The target is the bacterial ribosome maturation factor RimM.

Target sequence: MDIDSCYQLGYVIKPHGLKGDVSIFIDADNPQAYRNLESVFIQQDNQLVPFFISRIKISGEKAILNLEESNDIDSAQLLKGSALFLPLTALPKLDEDQFYFHEIIGFVIEDENLGEIGQVITVYDAGPQDLLAIDHKSIEVLLPINDHTIIKVDKNKKQIIVNIPDGLLDIYLSENDNED

Starting minibinder sequence: SPFMSLAEVEKIITRLLNAEELDEEELEFLRELKEELMRLKEEEEDPEKRRRIRIYIIMIIAILWIHQ

Every structure and effect described here rests on a computed prediction of the interface, and none is measured.

Step 1 is E10Q+L17A+R51M+R52I. Predicted binding is worse than that of the starting design, which stays as the reference, the best design so far. In that design, binder E10 and L17 on helix 1 lie against target P128, and binder R51 on helix 3 forms a salt bridge with target E140. Binder R52 has no regular partner. The mutations trim the leucine and remove three charges, but the variant cannot be placed reliably on RimM, so the cause stays open.

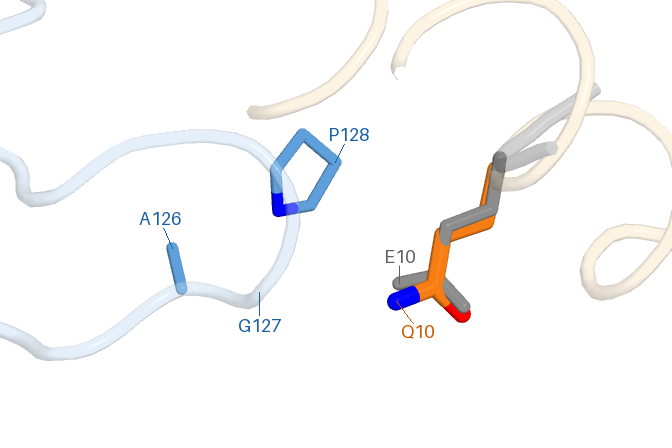
Binder E10Q near target A126, G127 and P128, with the old side chain in gray, the new one in orange and target residues in blue. Here and below, any dashes link polar atoms that lie close in one sampled model; the text counts only contacts that most of the models share.

Step 2 grafts R54I+I57L+I61T+I66V onto the reference and improves its predicted grip. Binder position 54 gives up salt bridges to target D177 and D180 but keeps target Y172. Binder L57 settles against target I171, which I57 only grazed, while the smaller T61 and V66 still meet target G167/L168 and H148, respectively. Binder K41 also gains a hydrogen bond to the backbone of target I171. Nonpolar fit may matter more here than the lost charge pairs, though no mutation is tested alone. All four carry forward.

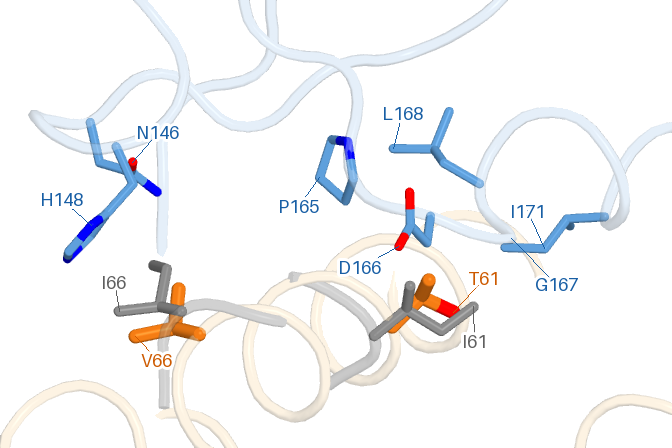
Binder I61T and I66V with target H148, G167, L168 and I171.

In step 3, once R50M+R52Q+L57V+M59F is made, the predicted interaction is severely undermined. In the reference, binder M59 nestles among target A126, P128, Q129 and L131, and binder L57 covers target I171, while the two arginines contribute little contact. A rigid ring may fit poorly where flexible methionine sits, and valine may fall short of I171, but the variant has no trustworthy placement to confirm either idea. The reference stands.

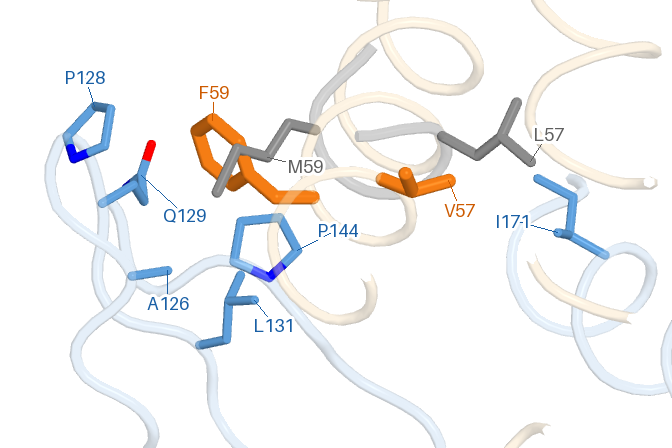
Binder M59F and L57V with target A126, P128, Q129, L131 and I171.

Step 4 evaluates E10I+R50A+R51K+M59E. Predicted verdict: a large loss, so nothing is kept. No dependable binding arrangement emerges. In the reference, binder E10 touches target P128, and binder R51 meets target Y124 and E140. M59E puts a carboxylate where methionine sat on a mostly nonpolar patch of RimM. Burying that charge is a plausible cost, although the other mutations may share the blame.

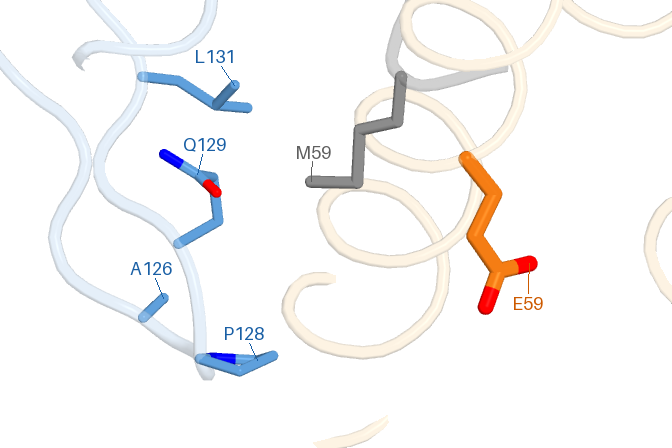
Binder M59E beside target A126, P128, Q129 and L131.

Step 5 is E10Q+R50K+T61V+V66F. Modelled binding is far worse than that of the reference, and the set is dropped. Locally, little seems amiss: binder V61 keeps target G167 and L168 and adds I171, and binder F66 still meets target H148. The losses lie elsewhere, as binder positions 10 and 13 leave target P128, and binder L17 and M59 leave target Q129. One possible reading is that the bulky ring near the end of helix 3 shifts the binder away from that loop.

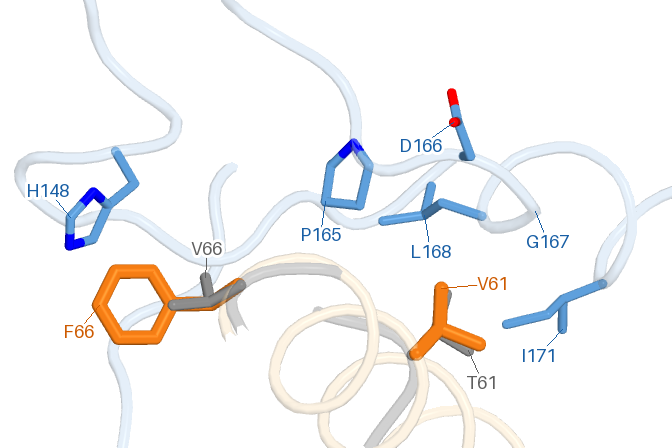
Binder T61V and V66F with target H148, G167, L168 and I171.

In step 6, adding R51K+A62F to the reference tightens its predicted hold. Binder A62 reached only target P144 and P165, whereas F62 also spreads over N146, H148 and T149. Binder K51 gives up the arginine's contacts with target Y124 and E140, and binder E10 and I13 come away from target P128. The ring probably fills space that alanine left empty and outweighs those losses, though the mutations are not tested separately. Both enter the reference.

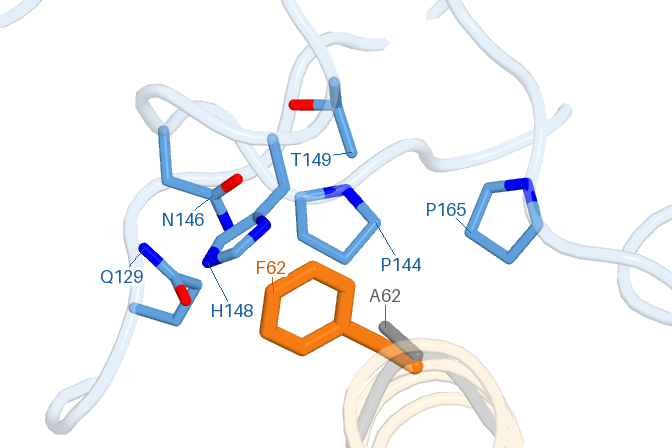
Binder A62F among target P144, N146, H148, T149 and P165.

With L40Q+I58V made in step 7, the computed interaction is strengthened. Binder position 40, on helix 2, has no lasting target contact before or after. Binder I58 touched target L142, P144, L168, I171 and Y172, and V58 retains only L142 and P144. The contacts alone do not explain the gain. Valine is still nonpolar and branched, and being one carbon smaller may let helix 3 seat more comfortably. This variant becomes the reference.

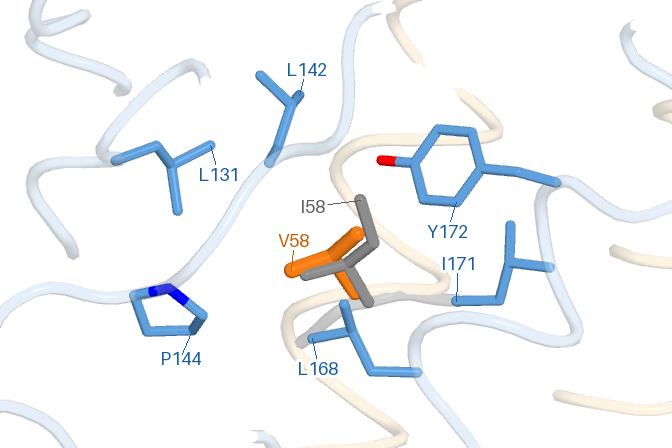
Binder I58V with target L142, P144, L168, I171 and Y172.

Step 8 assesses I54L+Q68H. Predicted verdict: a loss, and the reference is unchanged. Binder L54 rests on target Y172 as isoleucine did, and binder position 68 loses only a faint touch on target D166. However, the hydrogen bond from binder K41 to the backbone of target I171 disappears. Moving the side-chain branch at position 54 may alter how this target helix sits, though an effect of H68 cannot be excluded.

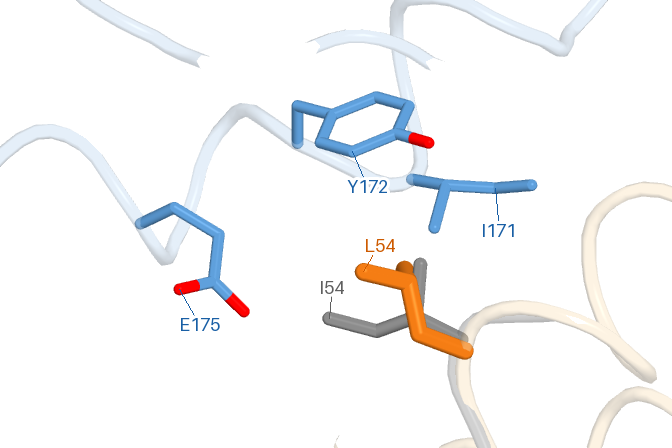
Binder I54L near target I171, Y172 and E175.

Step 9 is E10K+K41E+V58T+F62Y. Binding is predicted to be far worse than that of the reference. Both new hydroxyl-bearing residues find hydrogen bonds, binder T58 with target Y172 and binder Y62 with target N146. Yet binder E41 cannot donate the bond that lysine made to the backbone of target I171. Binder M38 also loses that residue, and binder K51 loses target Y124, which it contacts in the current reference. The new bonds apparently fail to repay these losses and the cost of burying polar groups. None of the mutations is retained.

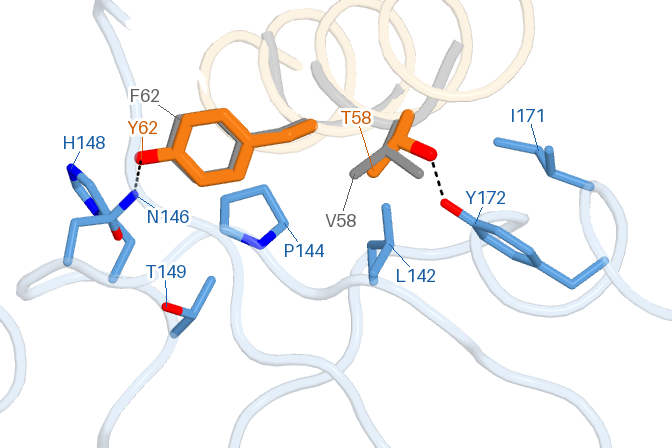
Binder F62Y and V58T with target L142, P144, N146, H148 and Y172.

Step 10 grafts E10D+L57M+V58Q+F62I onto the reference and greatly loosens its predicted grip. The variant's position on RimM is uncertain, so only the old contacts can guide interpretation. Glutamine brings a longer, polar side chain to where binder V58 met nonpolar target L142 and P144. Isoleucine lacks the broad face that binder F62 laid across target P144 and H148. Either could hurt, as could changing binder L57 beside target I171. The set is discarded.

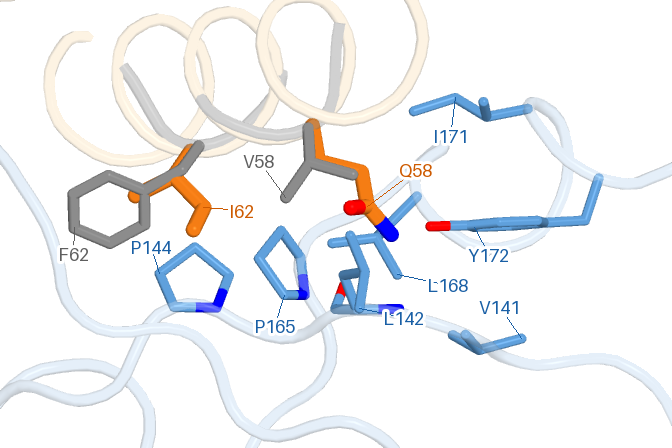
Binder V58Q and F62I, overlaid on the reference's pose, with target L142, P144, P165 and L168.

Once E10R+L17H+I55D+L57A is introduced in step 11, the modelled interaction is badly weakened, and no convincing complex forms. Three nonpolar contacts of the reference are challenged together: binder L17 on target P128, binder I55 on target L131, and binder L57 on target I171. Aspartate against a leucine is a likely liability, and alanine offers little surface, but their shares cannot be separated. The reference holds.

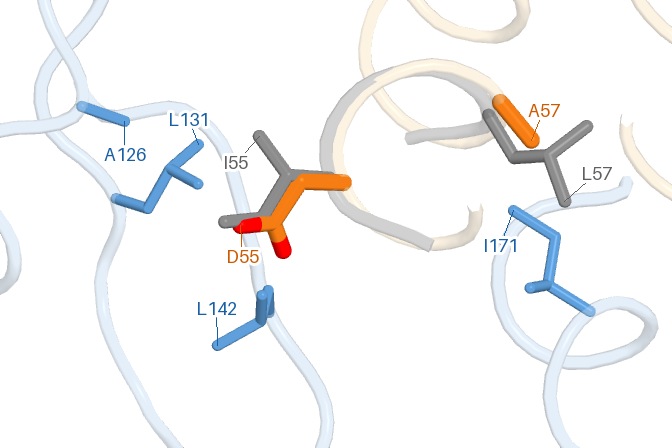
Binder I55D and L57A, superposed on the reference's pose, with target A126, L131, L142 and I171.

Step 12 tests L17Q+E42I+K51R+I54V. Computed verdict: a loss, so none carries forward. Binder R51 recovers the salt bridge to target E140 but lacks the lysine's hydrogen bond to target Y124. Binder V54 stays on target Y172. Meanwhile, binder Q17 only brushes target P128 and Q129, binder T14 leaves that proline, and E42I removes a hydrogen bond to target S174. The restored charge pair appears insufficient to offset these scattered losses.

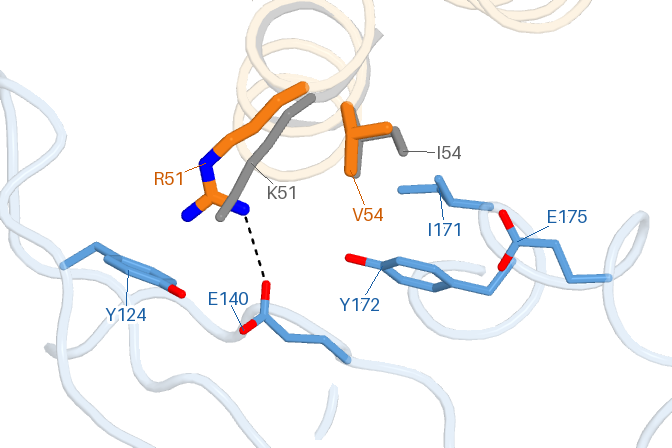
Binder K51R and I54V with target Y124, E140, I171 and Y172.

Step 13 is E42T+Q68A. Predicted binding is on par with that of the reference, which is kept. Binder E42 had a hydrogen bond to target S174, and binder Q68 skimmed target D166. Neither replacement holds a target contact. These polar interactions therefore seem dispensable, perhaps because water satisfies the same groups about equally well.

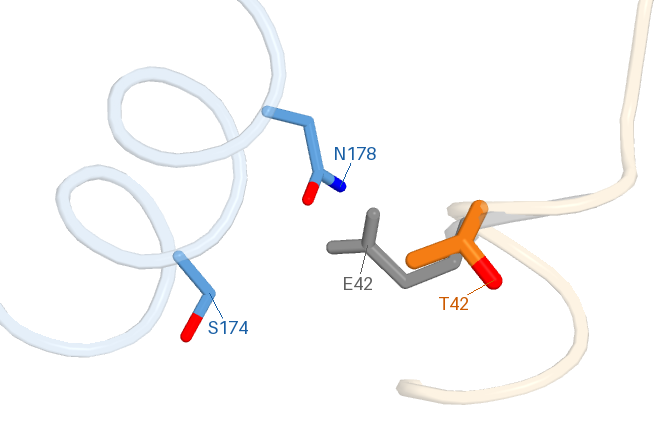
Binder E42T near target S174 and N178.

In step 14, placing E10D+K41A+I54L+W65F on the reference sharply weakens its predicted hold. Binder W65 spanned target H148, N163, P165 and D166, while the smaller F65 keeps only N163 and P165. K41A removes the hydrogen bond to the backbone of target I171. Binder position 54 moves from target Y172 to E175, although binder V58 picks up the tyrosine. Reduced aromatic coverage and the missing backbone bond are both plausible causes. The mutations are set aside.

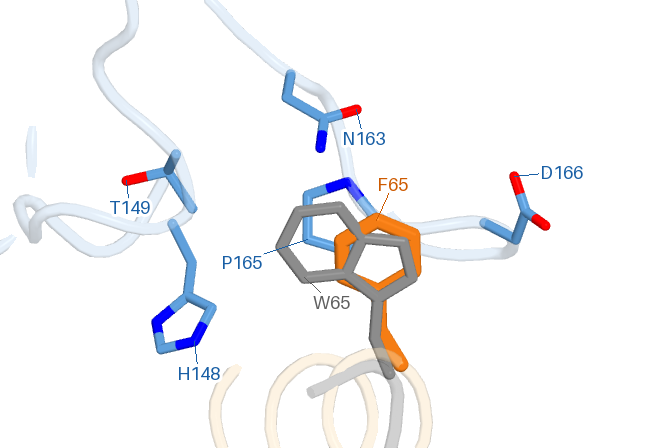
Binder W65F with target H148, T149, N163, P165 and D166.

After L17Y+I55L is made in step 15, the predicted interaction is undermined, and the reference stays. Binder Y17 lies against target Q129 and hydrogen bonds to it, but neither it nor binder T14 holds target P128. Binder L55 scarcely reaches target L131, and binder K51 loses target Y124. The new polar contact seems a poor trade for the packing given up along this side of the site.

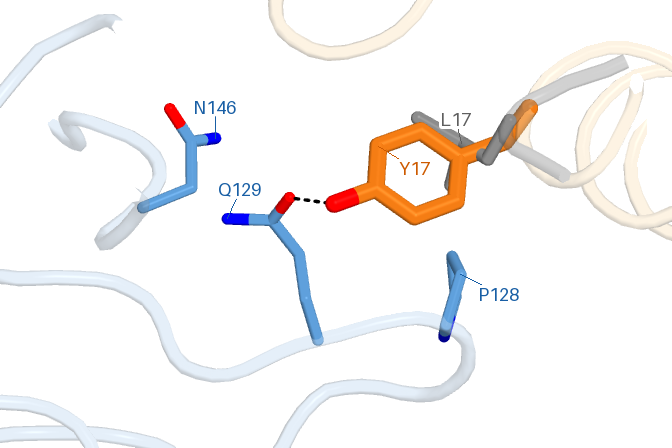
Binder L17Y with target P128, Q129 and N146.

The best design overall is the one from step 7, carrying L40Q+R51K+R54I+I57L+I58V+I61T+A62F+I66V. It is predicted to bind far better than the starting design, and its interface is modelled with confidence.

Final minibinder sequence: SPFMSLAEVEKIITRLLNAEELDEEELEFLRELKEELMRQKEEEEDPEKRKRIIIYLVMITFILWVHQ

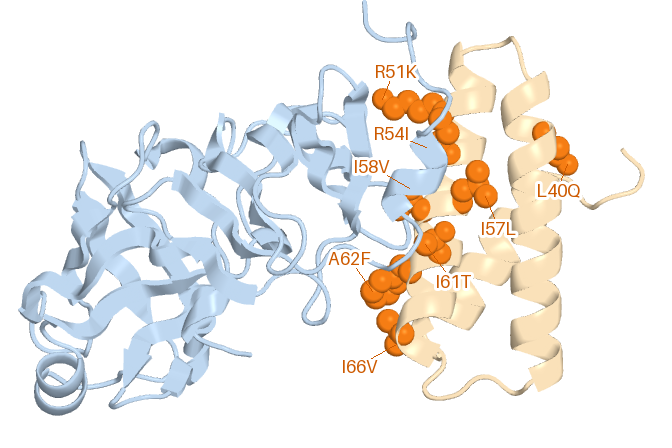
The whole final complex, with RimM in pale blue, the binder in pale orange and side chains that differ from the start as orange spheres.

Against RimM, the predictions favor a largely nonpolar face on binder helix 3, with side-chain size matched to each site. Because mutations come in groups, the preferences at single positions are inferences. Large aromatics suit binder positions 62 and 65, with phenylalanine over target P144, N146, H148 and T149, and tryptophan over target H148, N163, P165 and D166. Compact residues suit their neighbors: binder V58 on target L142 and P144, binder T61 on target G167 and L168, and binder V66 on target H148. The aliphatic binder residues I54, I55 and L57 cover target Y172, L131 and I171, respectively, and flexible binder M59 lies against target P128 and Q129.

Around that core, the predictions favor binder T14 and L17 against target P128, binder M38 against target I171, and a lysine at binder position 41 to donate a hydrogen bond to that residue's backbone. Binder K51 bonds to target Y124, while the starting salt bridges and the contacts of binder positions 42 and 68 appear expendable.

The predictions disfavor sets that put acidic residues at binder positions 55 or 59, put polar ones at 58, shorten L57 or W65, or replace L17, K41 or F62. Even swaps of isoleucine for leucine at binder positions 54 and 55 occur only in losing variants, and a new hydrogen bond or salt bridge is not expected to help when it comes at the expense of existing packing.